The target is a SUKH-3 domain containing protein from the bacterium Massilia, and its designed partner is a 65-residue minibinder.

Target sequence: MTYSDQTLAILHDAGWTEERRVPVEALRERLAAAGFVPHPAALAFLTRFEGLGFTHPSSKYEDGKNTCHFDLDRVIGQVDVDDIDDFSASVGTRLCPVGEINRGNSIVAIGEDGRVFSYYSPFIALQTRTVDEAIAHFLSEGKAIATRAYDGNPLSFA

Starting binder: MSLRELIRRAKPEIVFNPDGRSFTFYVRIDGKLYVYEGKPRKDMEVTRDFVRNLLEAAIELIKNE

Folding the sequences together gives this model.
């Protein structure tokens, strides 16, 4: 994975390094204890980024700054397992929550198929088609691929 | 467009439903009224950021249809 200089600077300011790893066994246990399914795509992301918070440039907010974080304890406390199960069924892949974006206004969840979603009820957005794209996408405020309104029915994300 | 101008044009309204478990979001985009039902988060507060995120999501959905 090759990150731009801007992305690397933001990552390093938050304490990230290429060698940084959060033990996968501990991540699996924390997610499972909370009732979530710790599938490989979510764990591959979290072992690199769990516990970090980022401040990054923004065109959304007047002070020019946005934030996101991948602190599992924070996101686990904000997400109902029943909601994740419902969203999983609607998008057609098993979702696992991994963090929050947009100053904590949106939940980020990773699908077992590697797709990365955000949701801010009633809206759900496909952010990237692969998990490897996710962090650079969020730190650059990348545009969602598609946004849908969740109503309990299956949703199509082409 | 500034958040103030977005709010002025879209005239967003958030109404918490009597069931205490959902809210209804009303928004005007290009002269049409759209209505969505959402589930509030545990720490939900109707702030400028909250409204901006709802507006941006609705605009993305409607204008990219």
């Amino acid at each position: 994975m090759t990150y731009s200089d801007q992305t690397l600077a933001i990552l390093h300011d938050a304490g990230w390094t290429e060698e940084r790893r959060v033990p996968v066994e501990a991540l699996r246990e924390r997610l499972a204890a909370a009732g979530f399914v710790p599938h490989p795509a979510a764990l591959a992301f979290l072992t690199r980024f769990e516990g970090l918070g980022f401040t990054h440039p923004s065109s959304k907010y007047e002070d020019g700054k946005n934030t996101c974080h991948f602190d599992l304890d924070r996101v686990i406390g904000q997400v109902d397992v029943d909601d994740i199960d419902d969203f999983s069924a609607s998008v057609g892949t098993r979702l696992c929550p991994v963090g929050e974006i947009n100053r904590g206004n949106s939940i980020v969840a990773i699908g077992e198929d590697g797709r990365v979603f955000s949701y801010y009820s009633p809206f759900i957005a496909l952010q990237t088609r692969t998990v490897d794209e996710a962090i650079a996408h969020f730190l650059s405020e990348g545009k969602a691929i598609a946004t849908r309104a969740y109503d309990g029915n299956p949703l199509s994300f082409a | 467009m500034s958040l103030r101008e977005l709010i002025r044009r879209a005239k967003p309204e958030i109404v918490f439903n009597p069931d205490g478990r959902s809210f209804t979001f009303y928004v005007r985009i290009d002269g049409k009224l759209y209505v969505y039902e959402g589930k509030p988060r545990k720490d939900m507060e109707v702030t400028r950021d909250f409204v901006r995120n709802l507006l941006e999501a609705a605009i993305e959905l409607i204008k990219n249809e």

The site on the target centres on strands bearing Tyr120, Phe123, Thr147 and Ala149, with charged residues such as Lys60, Asp83 and Glu100 around them. The binder meets it with its second helix, two strands and a loop.

All structures and effects described here come from computation, not from experiment. Each mutant is built on the best design so far, the incumbent, and compared with it. Mutations always refer to the binder.

## Mutant 1: F25I

Is the F25I variant a weaker or stronger partner for the target?

Result: Weaker, the prediction says. In the binder's second strand, Phe25 rests against target Phe123. Isoleucine keeps that contact and reaches target Pro122, but binder Tyr36 loses Pro122, so the branched side chain may disturb nearby packing. Phe25 stays.

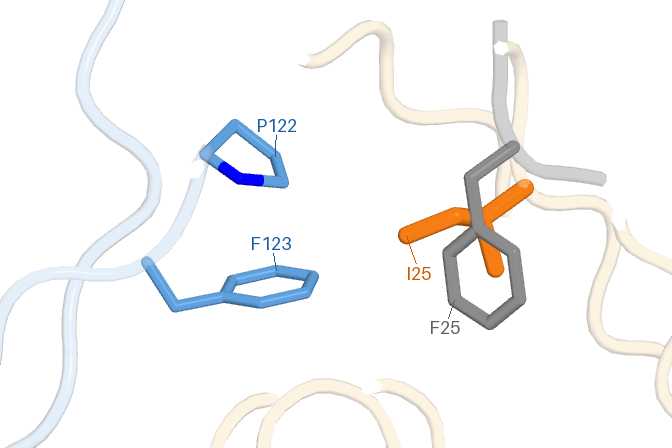
F25I beside target Pro122 and Phe123, with the old side chain gray, the new one orange and target residues blue. Throughout, dashed lines are the polar contacts of just the one model drawn; the text counts only contacts that most of the models share.

## Mutant 2: A58I

Is A58I harmful or helpful?

Result: Harmful, as modelled. Ala58, on the binder's second helix, sits against target Phe123. With isoleucine, the binder cannot be placed reliably, which suggests too little room for a larger side chain. The mutation is dropped.

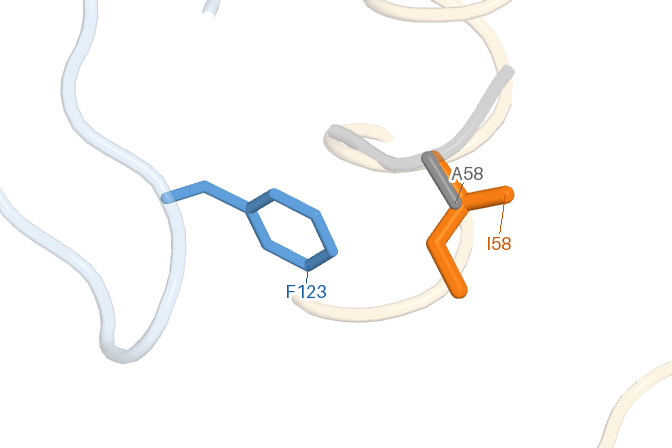
A58I beside target Phe123.

## Mutant 3: L54V and L61Y

How do L54V and L61Y affect recognition of the target?

Result: Predicted recognition suffers. Binder Leu54 contacts target Tyr120 and Phe123, while binder Leu61 spans target Phe123, Thr147, Arg148 and Ala149. The mutant yields no trustworthy arrangement. Shortening one leucine or enlarging the other could be responsible, and neither change is kept.

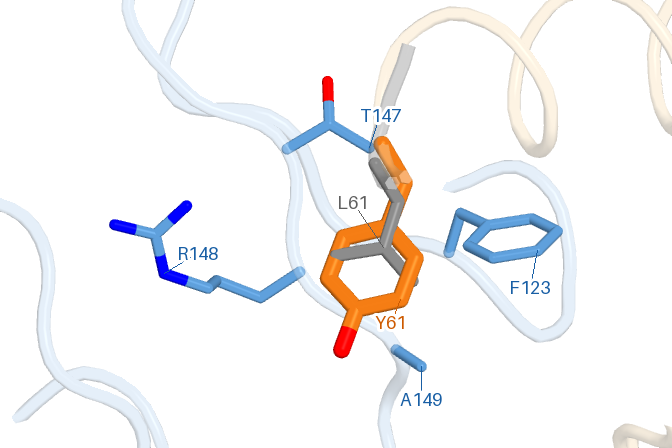
L61Y with target Phe123, Thr147, Arg148 and Ala149.

## Mutant 4: E60A

Does E60A make a weaker or stronger partner?

Result: Stronger, by prediction. Glu60 on the binder's second helix leans on target Thr147, which alanine only grazes. The glutamate has no salt bridge, so removing it may spare the cost of partly burying an unpaired charge. This mutant becomes the incumbent.

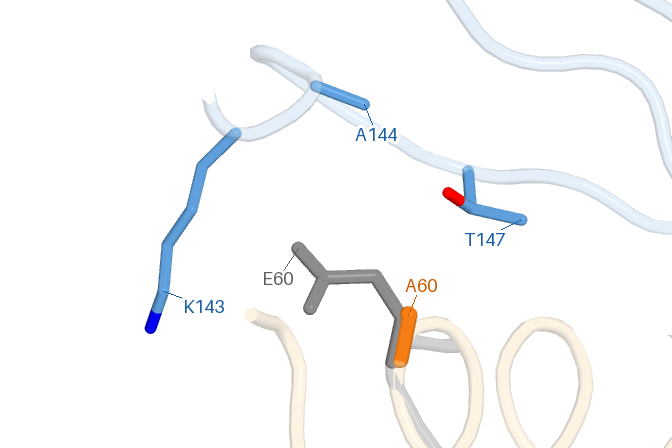
E60A near target Lys143, Ala144 and Thr147.

## Mutant 5: Y36F and L61A

Are Y36F and L61A harmful or helpful?

Result: Helpful, in the model. In the binder's third strand, Phe36 retains the tyrosine's contacts with target Pro122, Phe123 and Ala149. Binder Ala61 gives up Ala149 but still meets target Phe123, Thr147 and Arg148. Trimming may let the surfaces settle closer, though neither mutation can be credited alone. Both carry forward.

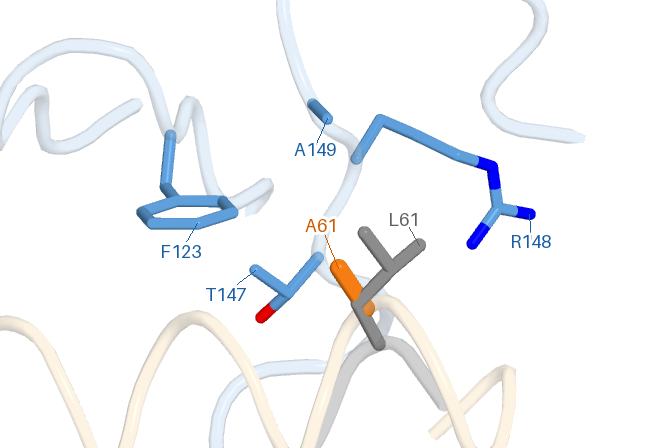
L61A with target Phe123, Thr147, Arg148 and Ala149.

## Mutant 6: D43S

What does D43S do to recognition?

Result: Computed recognition looks essentially the same. Asp43 in the binder's loop hydrogen bonds to target Gln78, and serine does too, so the negative charge seems unnecessary. The incumbent stands.

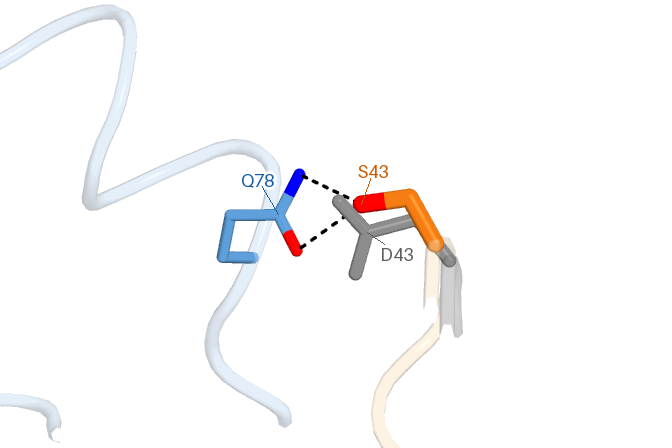
D43S beside target Gln78.

## Mutant 7: G38M and K39S

Is the variant with G38M and K39S a weaker or stronger partner?

Result: Far weaker, as predicted. Methionine presses on target Pro122, which the glycine only brushes. Next door, serine loses the lysine's salt bridge to target Asp83 and its backbone hydrogen bond to target Ser121. Those losses are a plausible cause, although replacing glycine may also strain the strand's end. Both are discarded.

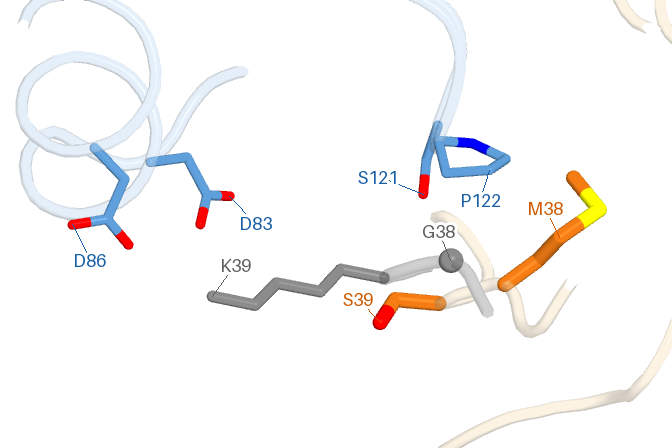
K39S and G38M with target Asp83, Asp86, Ser121 and Pro122.

## Mutant 8: L6F, D43N and E65Q

Are L6F, D43N and E65Q harmful or helpful?

Result: Neither, according to the model. Position 6, in the binder's first helix, has no lasting target contact either way. Binder Asn43 loses the hydrogen bond to target Gln78, and the binder's terminal Gln65 loses a backbone bond to target Thr147. These peripheral bonds appear dispensable, and the incumbent is unchanged.

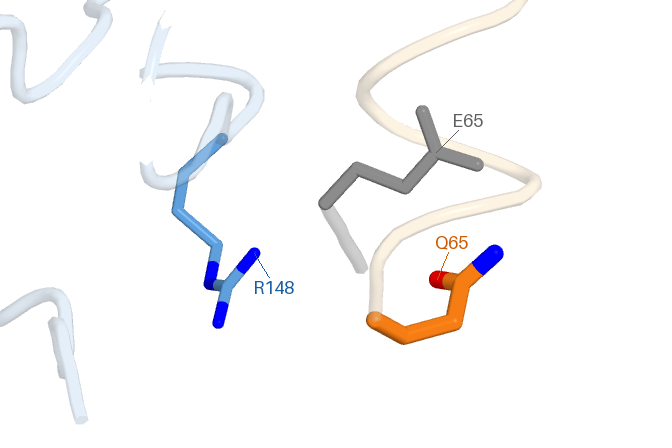
E65Q near target Arg148, with the old binder laid onto the new pose.

## Mutant 9: E37D, G38L and N64M

How does recognition respond to E37D, G38L and N64M?

Result: Predicted recognition suffers badly. Binder positions 37 and 38 only skim target Pro122 before and after. Binder Met64 trades a hydrogen bond to target Arg148 for packing against it and Ala146. The contacts hardly explain so large a drop, but glycine 38 is again replaced, hinting that its backbone freedom matters. Nothing is kept.

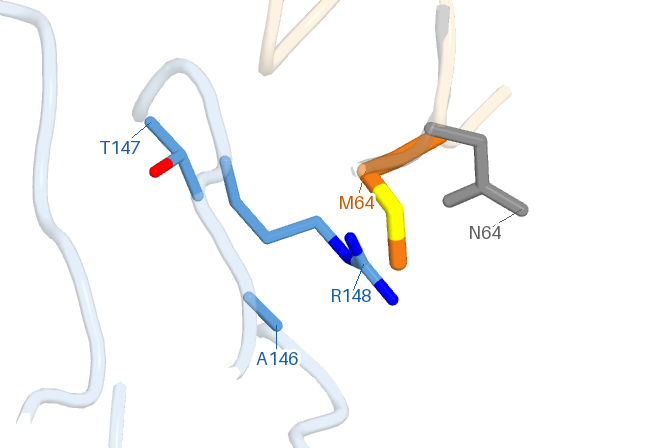
N64M with target Ala146, Thr147 and Arg148.

## Mutant 10: E37L, D49I and N64D

Do E37L, D49I and N64D make a weaker or stronger partner?

Result: Apparently neither, as computed. Binder Leu37 remains at the fringe, and binder Ile49 lies against target Tyr61 just as aspartate does. Binder Asp64 gains a salt bridge to target Arg148 and a hydrogen bond to the backbone of target Thr147, yet the trio brings no net gain. The incumbent holds.

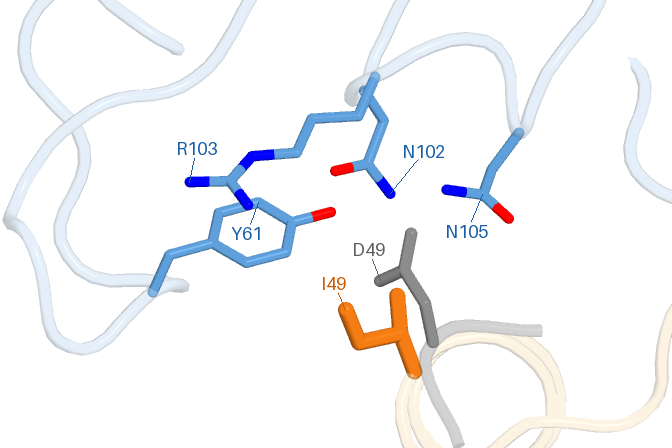
D49I with target Tyr61, Asn102, Arg103 and Asn105.

## Mutant 11: A57N

Is A57N harmful or helpful?

Result: Helpful, the prediction suggests. On the binder's second helix, alanine and asparagine both contact target Phe123, while binder Leu54 slips off that ring in the mutant. The amide may fill the space better, but no new hydrogen bond appears to explain the gain. A57N joins the incumbent.

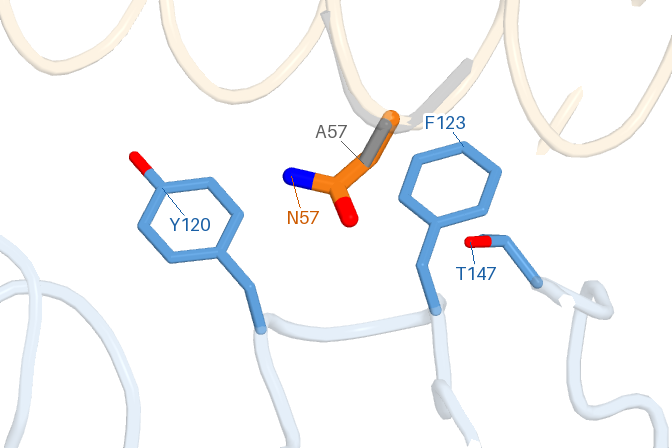
A57N with target Tyr120, Phe123 and Thr147.

## Mutant 12: V15T

What is the effect of V15T on recognition?

Result: Modelled recognition is about the same. In the binder's first strand, neither valine nor the similarly shaped threonine keeps in touch with the target. Val15 stays.

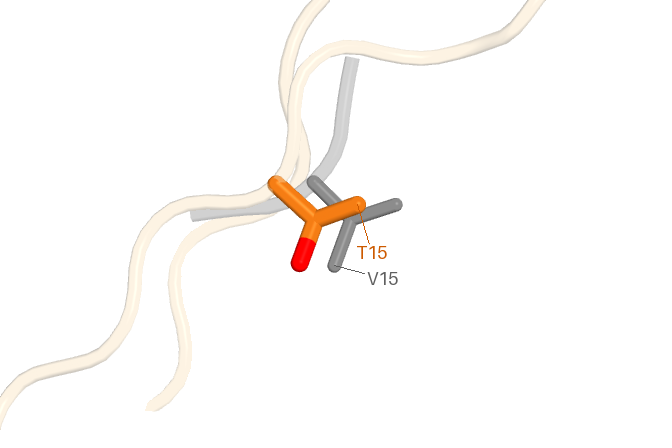
V15T, with no target residue close enough to draw.

## Mutant 13: E37I, R41L and L54A

Is the variant with E37I, R41L and L54A a weaker or stronger partner?

Result: Much weaker, by prediction. Arg41 in the binder's loop forms a salt bridge with target Glu100 and hydrogen bonds to target Gln78 and the backbone of Gly104 and Asn105. Leucine offers only a nonpolar contact with target Ile107. Binder Ala54 still meets target Tyr120, and binder Ile37 stays marginal. The lost arginine is the likeliest cause, though it is not tested alone. All three are dropped.

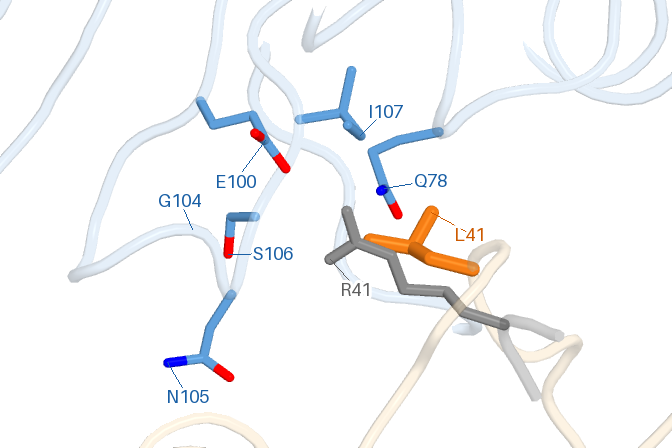
R41L with target Gln78, Glu100, Gly104, Asn105 and Ile107.

## Mutant 14: R52Y

Is R52Y harmful or helpful?

Result: Neither, as modelled. Arg52 on the binder's second helix lies against target Tyr61, whereas the new tyrosine merely brushes target Lys60. The arginine's contact seems to contribute little, and the incumbent remains.

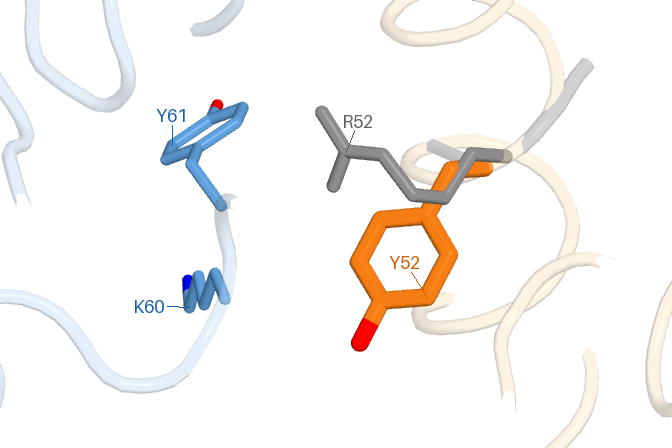
R52Y near target Lys60 and Tyr61.

## Mutant 15: K42P

How does K42P affect recognition?

Result: Predicted recognition is essentially unchanged. Lys42 in the binder's loop has no stable partner on the target, and proline only grazes target Gly77 and Gln78. This version of the loop seems to tolerate the rigid ring, but the mutation is not adopted.

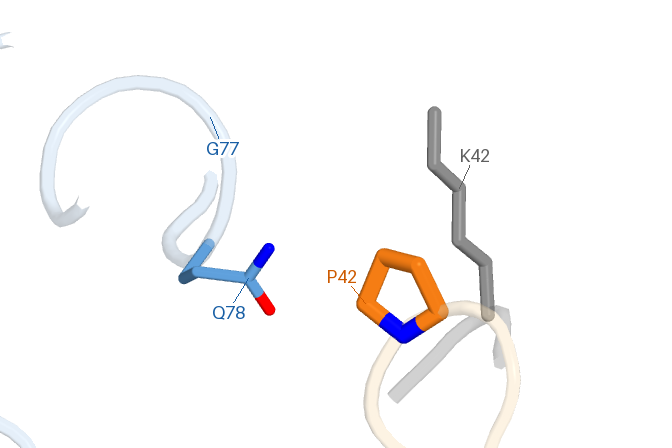
K42P near target Gly77 and Gln78.

## Mutant 16: F36L

Does F36L make a weaker or stronger partner?

Result: Weaker, in the model. Binder Phe36 spans target Phe123 and Ala149, while leucine reaches only Phe123. The broad aromatic ring probably covers this nonpolar patch better, and it stays.

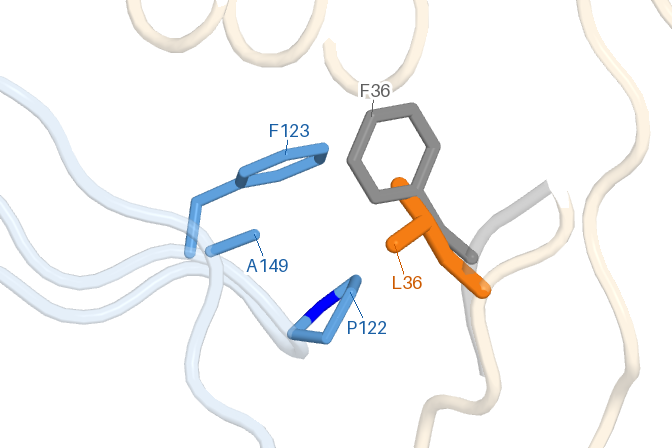
F36L with target Pro122, Phe123 and Ala149.

## Mutant 17: E37K, D43S and A60N

Are E37K, D43S and A60N harmful or helpful?

Result: Helpful, as computed. Binder Lys37 still skims target Pro122, binder Ser43 loses a faint contact with target Gln78, and binder Asn60 rests on target Thr147 as alanine does. These contacts do not explain the gain. A more positive binder may suit the target's nearby acidic residues, but no single mutation can claim the credit. All three carry forward.

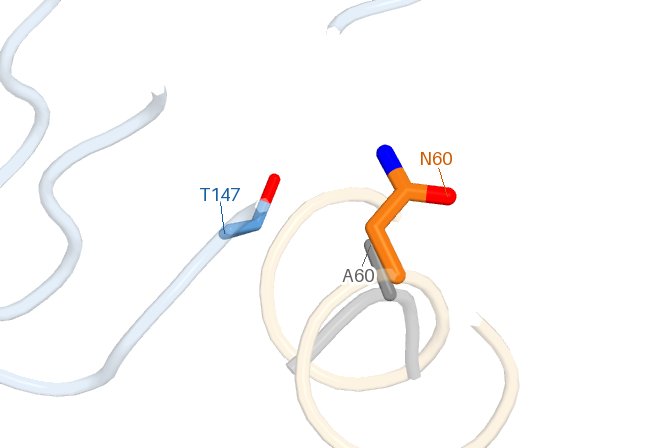
A60N beside target Thr147.

## Mutant 18: R28E, K42P and N64D

What happens to recognition with R28E, K42P and N64D?

Result: Predicted recognition suffers. Binder position 28 has no lasting target contact, and proline loses the lysine's light touches on target Gln78, Glu100 and Gly104. Binder Asp64 gains a hydrogen bond to the backbone of target Thr147. Every change makes the binder more negative, which may outweigh that bond. None is kept.

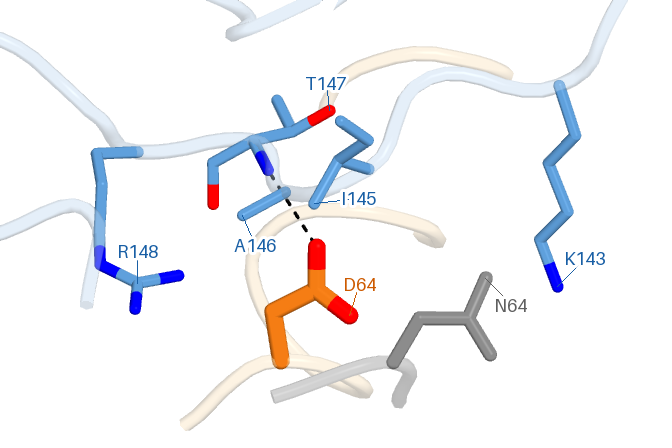
N64D with target Lys143, Ala146, Thr147 and Arg148.

## Mutant 19: K42P

On the current incumbent, does K42P alone make a weaker or stronger partner?

Result: Weaker, the prediction says. Proline settles against target Gln78 but gives up the lysine's approach to target Glu100 and Gly104. The same mutation is neutral in mutant 15, where the lysine has no such contacts, so its cost may depend on how the loop sits. Lys42 stays.

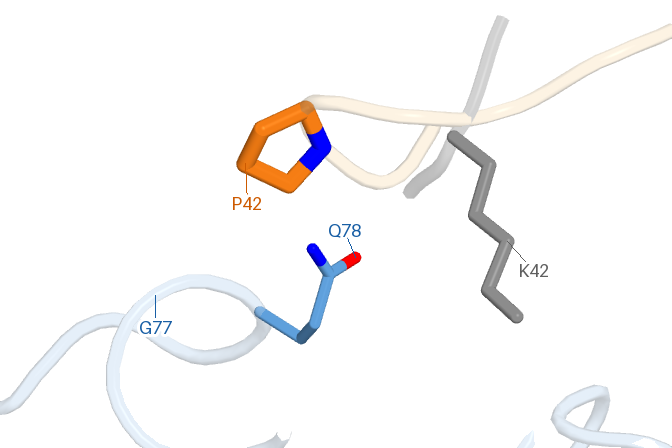
K42P near target Gly77 and Gln78, with the old binder laid onto the new pose.

## The final design

The best design overall is mutant 17, which differs from the start by Y36F, E37K, D43S, A57N, E60N and L61A. It is predicted to be a far better partner than the starting binder, and its interface is modelled with confidence.

Final binder: MSLRELIRRAKPEIVFNPDGRSFTFYVRIDGKLYVFKGKPRKSMEVTRDFVRNLLENAINAIKNE

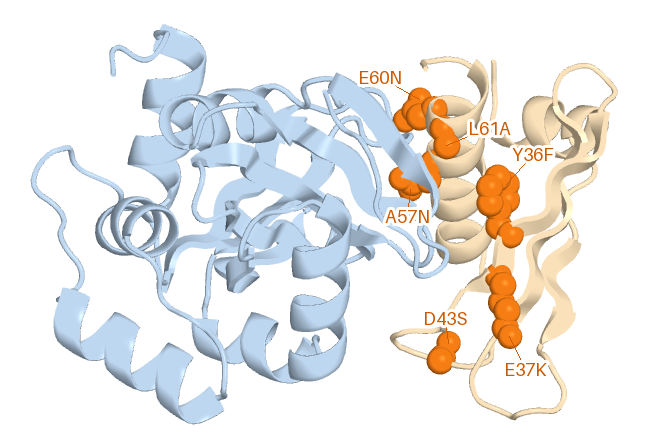
The final complex, with the target pale blue, the binder pale orange and side chains that differ from the start as orange spheres.

## What this target wants

The predictions favor a close fit over target Tyr120 and Phe123, supplied by binder Phe36, Phe50, Leu54, Asn57, Ala58 and Ala61. Binder position 36 does better with phenylalanine than leucine, as does 25 with phenylalanine rather than isoleucine. Along the helix, compact residues fare well: asparagine at 57, alanine at 58 and 61, and alanine or asparagine in place of glutamate at 60.

Around that core, the favored designs pair opposite charges: binder Lys39 with target Asp83, binder Arg41 with target Glu100, and binder Glu56, never varied, with target Lys60. Extra polar bonds at the binder's tail show no clear benefit.

The predictions argue against bulk at binder position 58 and, in the final setting, proline at 42. With less certainty, because these mutations come in groups, they also discourage enlarging 61, shrinking 54 or adding negative charge. The largest predicted losses all accompany replacement of binder Gly38, Lys39 or Arg41, making that glycine and its two positive neighbours the first things to preserve.